# Mutations in a minibinder against a mycobacterial DUF4245 protein

The binder covered a patch of the Mycobacterium DUF4245 domain-containing protein formed by several strands, a short helix and their adjoining loops. The strands offered tyrosine, proline, threonine and valine side chains for packing, while the helix carried acidic groups. All structures and binding effects described here were inferred by computation, not observed in experiments.

Target sequence: MPGGWTPNSGGRGGIENGRADPATGQRRNAATSIVGFISPTGRYLSLTQSNADEDKLVGSIHPSMYPTGTVDVGGTRWVVYEGSDENGAVEPVWTTRLTGPGGATQLAITGAGSIDQFRTLASATQSQPPLPAR

Starting binder, 80 residues: PSDEELIRAIFEVFGRIVEKRGMSLERLLDVLELLMESEGARRHFIRYLREIQGIPPSEEVFMRALKELYEEVEREARRQ

Computed backbone of the complex, before any changes:
Amino acid sequence: MPGGWTPNSGGRGGIENGRADPATGQRRNAATSIVGFISPTGRYLSLTQSNADEDKLVGSIHPSMYPTGTVDVGGTRWVVYEGSDENGAVEPVWTTRLTGPGGATQLAITGAGSIDQFRTLASATQSQPPLPAR
Amino acid sequence: PSDEELIRAIFEVFGRIVEKRGMSLERLLDVLELLMESEGARRHFIRYLREIQGIPPSEEVFMRALKELYEEVEREARRQ
């Protein structure tokens, strides 16, 4: 956890992953783990970890987003999703997929933080081992 | 709708995004490259087109639209 940040909340859940699990051939809800943080300037950000595909995870956060660019954080590419509708802009989502010995994990960061705060949280979380899907 | 009608509609969606977000041609090229390279981002955008914009392209039609738009935007960027 980055310095000056405070964990604020946490939870687990599931989202529908509409495709078959390659290991079992069965369709299952993807597991999620959500942690909320208060940044050093008092802004709420959340981090979600999941074995869901990118489209399912981002869609579960907000269905009307689209990619608008990428950001490199320590050699890892994060896709930046933004959205706007008739009601105005929504909070951005940064997402990346990390592959490791335990499989792939989709990470998503969203919230009211600054770009530097998003980068800080992204740097901290991408360097940690992915949570197991169990 | 015909493939050509879908491609034209997709171009219009990108045009609206560029205007709404104030995107440079360079940033748009980066987004188009991302969509051609990343299955995850591409699947999301196709879902966005279908569910939010009412434009249901196949992946093949969407890839064709991406390539055609990329070439057009790249030509425009070179003229500037």

Three binder helices met this surface. From helix 1, Ile17 and Arg21 lay against target Tyr66. Helix 2 ran past target Thr68, Thr70, Arg77 and Val79, and helix 3 covered the region from target Asp53 to Pro67, together with Tyr81. Each trial was made from, and compared with, the best design so far, called the template.

## Trial 1: Gly40His

All told, the Gly40His variant was predicted to bind far more weakly, and the starting design remained the template. Gly40, in helix 3, had only grazed target Glu54, Asp55 and Tyr81, whereas histidine rested against Glu54 and Arg97. Glycine has no side chain, so it may have allowed a close approach that a bulky ring disturbed.

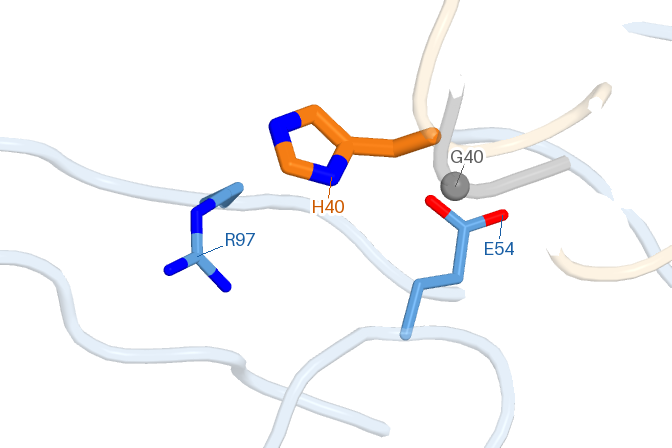
Gly40His beside target Glu54 and Arg97, with the old residue in gray, the new side chain in orange and target residues in blue. The close-ups each come from a single predicted structure, whose polar contacts are dashed; the text follows the consensus of the predictions, so the two can differ.

## Trial 2: Arg21Tyr

Arg21Tyr made the design a poorer binder in the model and was not kept. Arg21, in helix 1, had packed against target Tyr66 and formed a salt bridge with Glu82. Tyrosine touched both, reached Thr68, and hydrogen-bonded to Tyr66 and the Gly83 backbone. The salt bridge disappeared, as did the contact of binder Met23 with target Thr68, but the contacts did not reveal why the exchange was unfavorable.

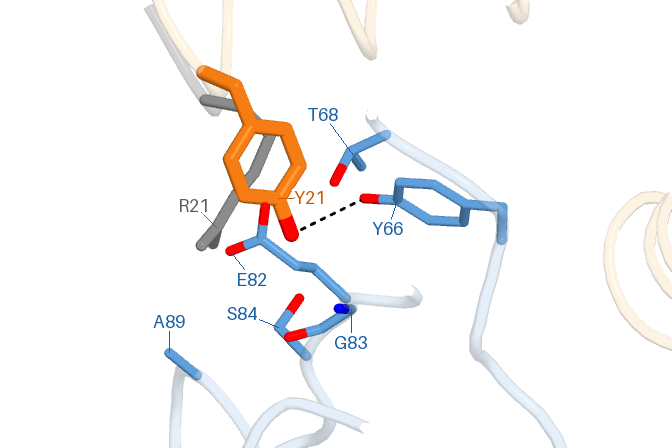
Arg21Tyr among target Tyr66, Thr68, Glu82 and Gly83.

## Trial 3: Arg27Lys and Leu34Lys

Incorporating Arg27Lys and Leu34Lys sharply reduced predicted affinity, and both were discarded. In helix 2, Arg27 had hydrogen-bonded to the side chain and backbone of target Thr68 and paired with Glu82, while Leu34 had covered target Thr70 and Val79. The variant could not be placed reliably on the target. Lysine lacks arginine's forked array of donors, and at position 34 it brought charge to a largely nonpolar contact, so either mutation could have contributed.

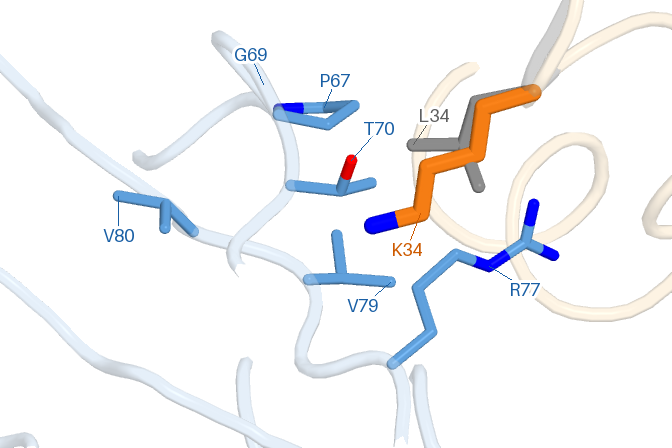
Leu34Lys, superimposed on the template's pose, near target Thr70, Arg77 and Val79.

## Trial 4: Leu35Ile and Arg47Glu

The modelled complex of the Leu35Ile and Arg47Glu variant was less tight than that of the template, which was retained. In helix 2, isoleucine firmed up a marginal contact with target Pro67. In helix 3, Arg47 had brushed target Asp55 and Gly59, but glutamate found no lasting partner. Binder Arg27 also lost a hydrogen bond to target Thr68. An added negative charge near Asp55 was a plausible cost, though it was not tested alone.

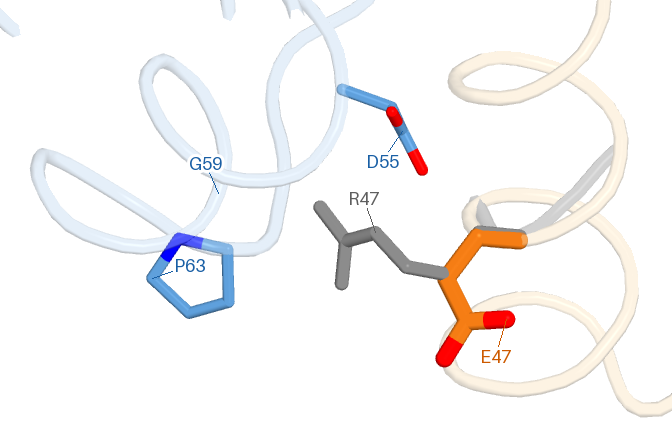
Arg47Glu with target Asp55, Gly59 and Pro63.

## Trial 5: Leu35Gln

Following Leu35Gln, the binder was expected to hold the target far less tightly, and leucine stayed. Glutamine packed against target Pro67, which leucine had scarcely reached, and binder His44 gained a hydrogen bond to the target Met65 backbone. These gains did not explain the decline. A polar amide may have been costly in a partly buried position.

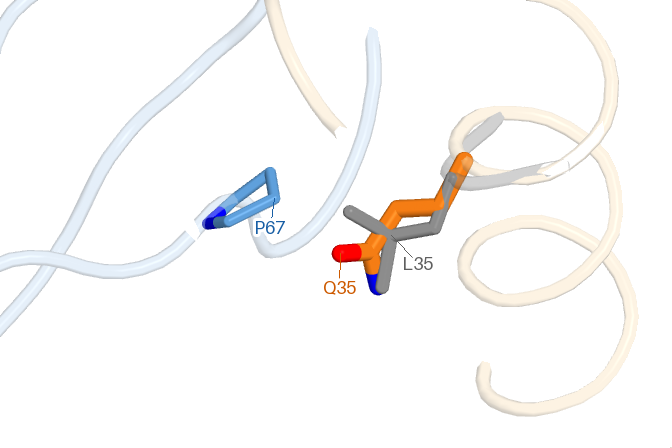
Leu35Gln next to target Pro67.

## Trial 6: Leu34Glu

Overall, the Leu34Glu variant bound far more weakly in the computation and was set aside. Leucine had rested on target Thr70 and Val79, but with glutamate no dependable binding arrangement emerged. Although target Arg77 lay nearby, stripping water from a carboxylate beside valine probably cost more than any charge pairing could return.

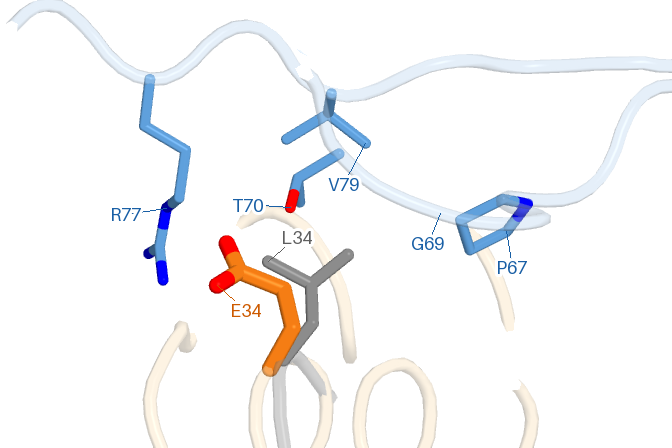
Leu34Glu, superimposed on the template's pose, near target Thr70, Arg77 and Val79.

## Trial 7: Ile52Met

Ile52Met worsened predicted binding and was not adopted. Ile52, in helix 3, had touched target Ser64, and methionine kept that contact while extending to Pro63. The wider reach did not account for the result, although ordering a more flexible side chain may have carried a penalty.

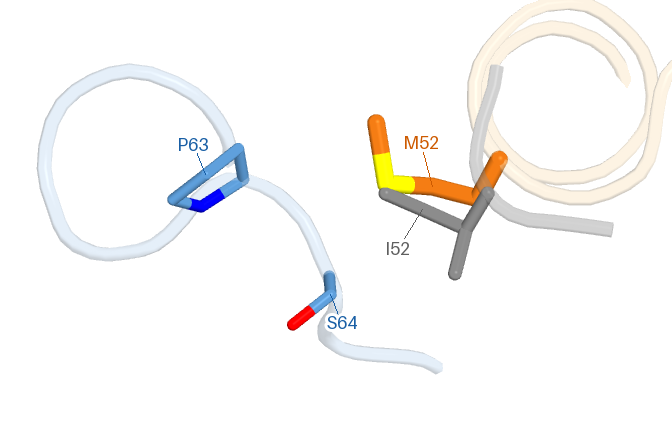
Ile52Met beside target Pro63 and Ser64.

## Trial 8: Ile17Leu and Glu37His

Introducing Ile17Leu and Glu37His greatly lowered computed affinity, leaving the template unchanged. Ile17 had leaned on target Tyr66, and Glu37, in helix 2, had formed a salt bridge with target Arg77. Histidine could not supply that negative charge, but the variant's placement was too uncertain to assign new contacts, and this trial did not separate the mutations.

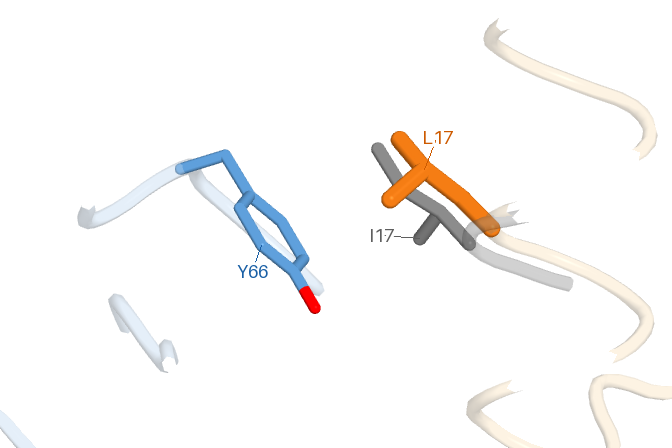
Ile17Leu, from the double mutant, with target Tyr66.

## Trial 9: Ile17Leu

With Ile17Leu alone, the predicted complex was far less tight than the template's, and isoleucine was kept. Again, no trustworthy pose was found. This mutation was therefore enough to produce a large loss without Glu37His. The two side chains are isomers, which suggested that branching mattered, either against target Tyr66 or within the binder's own fold.

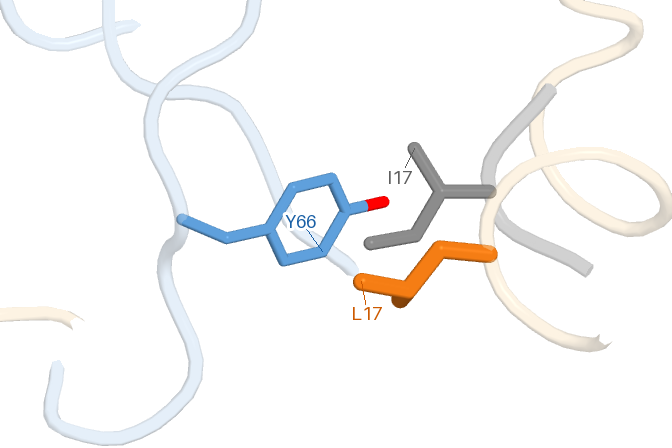
Ile17Leu alone with target Tyr66.

## Trial 10: Glu37Trp and Gly40Tyr

After Glu37Trp and Gly40Tyr, the design was predicted to bind much less tightly, and neither was retained. The pair removed the charged partner of target Arg77 and put a ring where glycine had skimmed target Glu54 and Asp55. New contacts could not be established. Crowding at position 40 would agree with Gly40His, although tryptophan's share remained unknown.

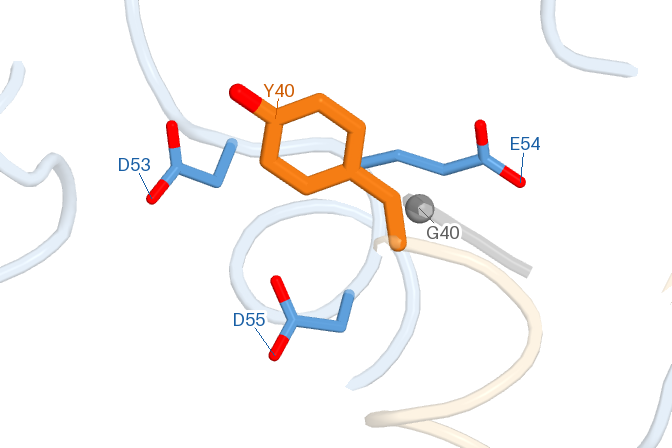
Gly40Tyr near target Asp53, Glu54 and Asp55.

## Trial 11: Lys20Glu and Met23Gly

Taken together, Lys20Glu and Met23Gly gave far weaker modelled binding and were dropped. Lys20, in helix 1, had lightly touched target Tyr66 and Ser84, and Met23, in the following loop, had lain against target Thr68. The variant had no well-defined position on the target. Glycine may have loosened the loop, or glutamate may have suited the acidic neighborhood poorly.

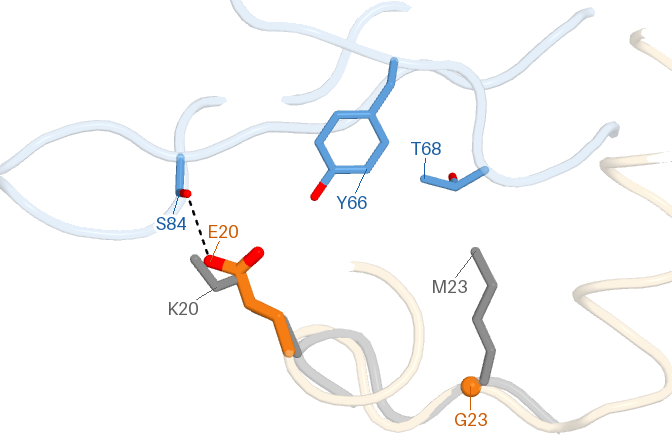
Lys20Glu and Met23Gly with target Tyr66, Thr68 and Ser84.

## Trial 12: Gly40Arg and Tyr48Asn

Gly40Arg with Tyr48Asn made for a much worse predicted binder, so the template stood. Tyr48, in helix 3, had spread across target Ser64 and Tyr66, a surface that the small asparagine was unlikely to cover. Arginine offered a charge complementary to target Glu54, but again added bulk at position 40. With no reliable pose, both explanations remained tentative.

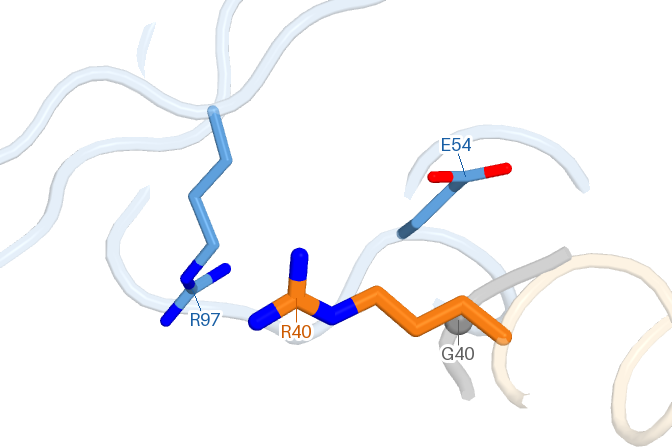
Gly40Arg beside target Glu54 and Arg97.

## Trial 13: Arg21Val and Leu35Phe

Incorporating Arg21Val and Leu35Phe reduced expected affinity, and the pair was not carried forward. Valine gave up the salt bridge and only skirted target Tyr66, Thr68 and Glu82. Phe35 settled against target Pro67 as binder Phe45 lost that contact, so the larger side chain appeared to redistribute packing rather than add to it.

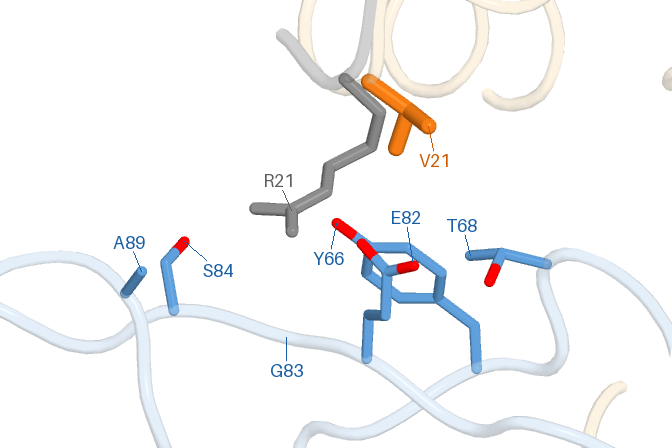
Arg21Val among target Tyr66, Thr68, Glu82 and Gly83.

## Trial 14: Arg21Val and Ala41Lys

The complex carrying Arg21Val and Ala41Lys was computed to be less tight than that of the template, which stayed in place. Ala41, in helix 3, had hardly met target Glu54 and Tyr81. Lysine formed a salt bridge with Glu54 and lay along Pro67 and Val79. Binder Leu35 also gained packing on target Pro67, and binder His44 a hydrogen bond to the target Asp55 backbone.

Against this, Val21 made only glancing contacts, binder Arg27 lost its salt bridge to target Glu82 and a hydrogen bond to Thr68, and binder Leu34 left target Val79. The losses apparently outweighed the gains.

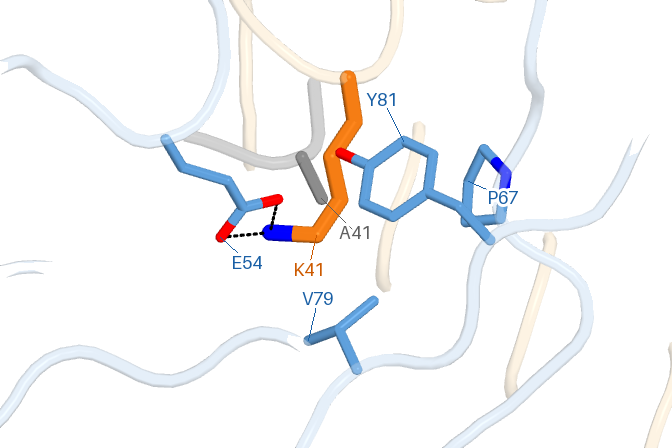
Ala41Lys with target Glu54, Pro67, Val79 and Tyr81.

## Trial 15: Pro1Met

Following Pro1Met, the binder was predicted to hold the target more tightly, and this variant became the template. Neither residue made a steady target contact from the binder's amino terminus, so the contacts offered no explanation for the gain.

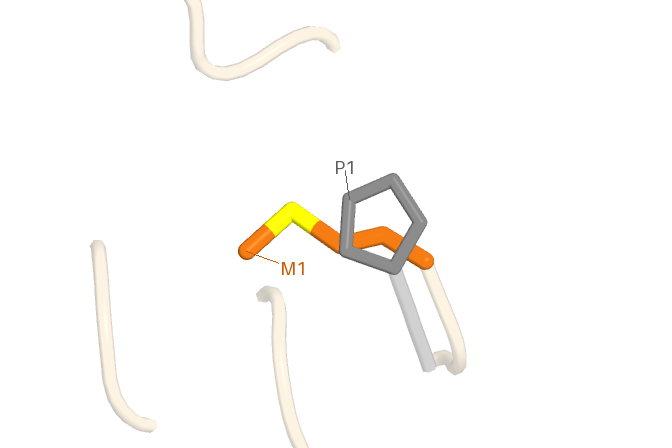
Pro1Met, with no target residue close enough to be drawn.

## Trial 16: Arg21Lys and Ser38Ala

All told, the Arg21Lys and Ser38Ala variant bound more weakly in the model and was not kept. In the new template, Arg21 paired with target Glu82 and hydrogen-bonded to Tyr66 and the Gly83 backbone. Lysine kept the salt bridge and packed against Tyr66, but made neither hydrogen bond. Loop position 38 traded a faint contact with target Glu54 for one with Arg77. Preserving the charge pair was evidently insufficient in this combination.

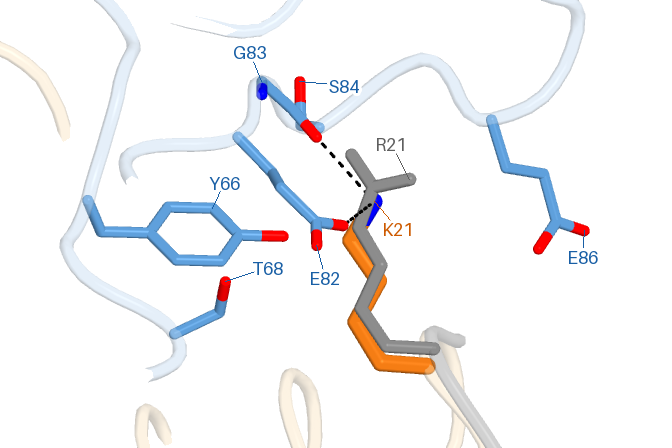
Arg21Lys among target Tyr66, Thr68, Glu82 and Gly83.

## Trial 17: Tyr48Phe

Tyr48Phe made computed binding far worse, and tyrosine remained. Both rings packed against target Ser64 and Tyr66, so the contacts did not explain the difference. The hydroxyl may have suited the polar edge of the site, even without an identified hydrogen bond.

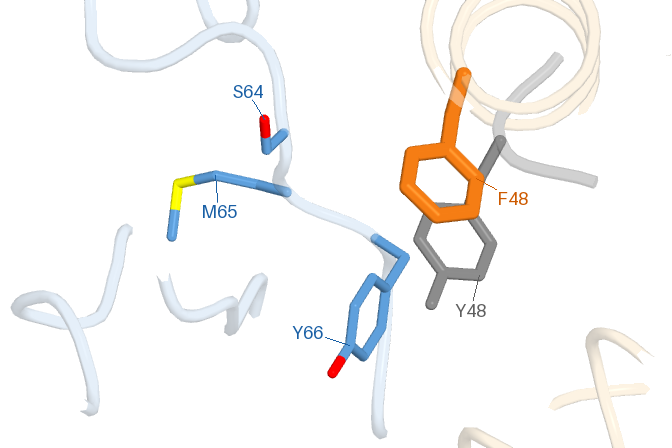
Tyr48Phe beside target Ser64, Met65 and Tyr66.

## Trial 18: Leu34Ala

Introducing Leu34Ala cut predicted affinity steeply, and the mutation was discarded. Alanine barely reached target Thr70, Arg77 and Val79. New packing by binder Arg27 on target Thr68, and by binder Val31 on target Pro67 and Gly69, did not compensate. Together with the charged replacements, this suggested that position 34 needed nonpolar bulk.

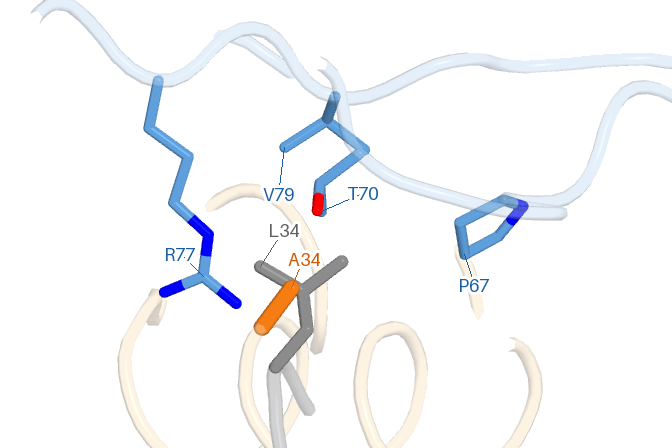
Leu34Ala with target Pro67, Thr70, Arg77 and Val79.

## Trial 19: Arg21His and His44Leu

The complex of the Arg21His and His44Leu variant was predicted to be tighter than the template's, and both mutations were adopted. His21 kept the hydrogen bond to target Tyr66 and packed against Tyr66, Thr68 and Glu82, giving up the salt bridge and the Gly83 contacts. In helix 3, Leu44 retained packing on target Asp55, Val58 and Tyr81, but not Met65.

Binder Val31 and Leu34 gained contact with target Pro67, while binder Met23, Leu34 and Arg43 lost their respective links to target Thr68, Thr70 and Asp53. Leucine may have suited the nonpolar faces of Val58 and Tyr81 better than histidine, but neither mutation could be credited alone.

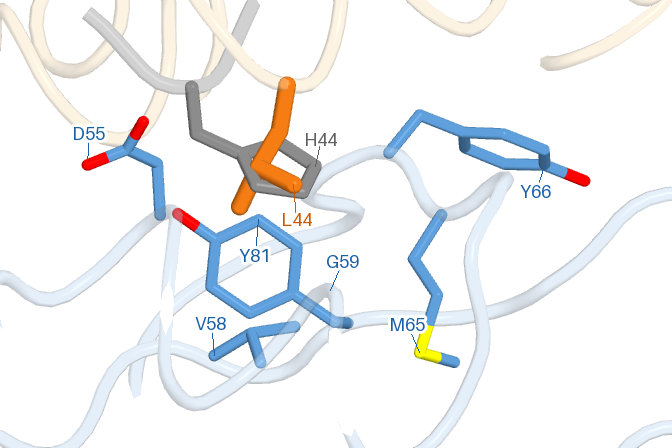
His44Leu with target Asp55, Val58, Met65 and Tyr81.

## The resulting design

The best design combined Pro1Met, Arg21His and His44Leu. It was predicted to bind far better than the starting design, and its interface was modelled with confidence.

Final sequence: MSDEELIRAIFEVFGRIVEKHGMSLERLLDVLELLMESEGARRLFIRYLREIQGIPPSEEVFMRALKELYEEVEREARRQ

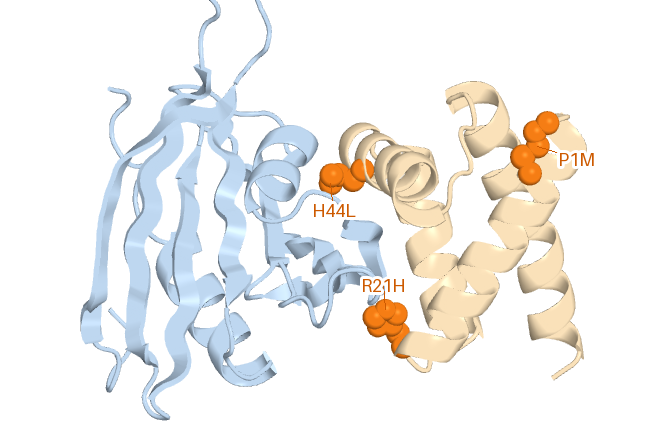
The whole final complex, with the target in pale blue, the binder in pale orange and the side chains changed by Pro1Met, Arg21His and His44Leu as orange spheres.

## What the target favored in a binder

The predictions favored closely fitted packing around target Tyr66, Pro67 and Thr68. Binder Ile17, His21, Phe45 and Tyr48 surrounded the tyrosine, binder Val31, Leu34 and Leu35 covered the proline, and binder Arg27 hydrogen-bonded to the threonine backbone. Fine distinctions counted: isoleucine over leucine at 17, tyrosine over phenylalanine at 48, and isoleucine over methionine at 52.

Facing the target's acidic helix, the favored design had glycine at 40, a positive Arg43 against target Asp55, and a nonpolar leucine at 44, introduced together with histidine at 21. Methionine at 1 was favored for no visible reason.

The predictions argued against bulk at 40, a charged or small side chain at 34, and a polar amide at 35. Extra contacts were an unreliable guide, since several variants gained them and still lost predicted affinity.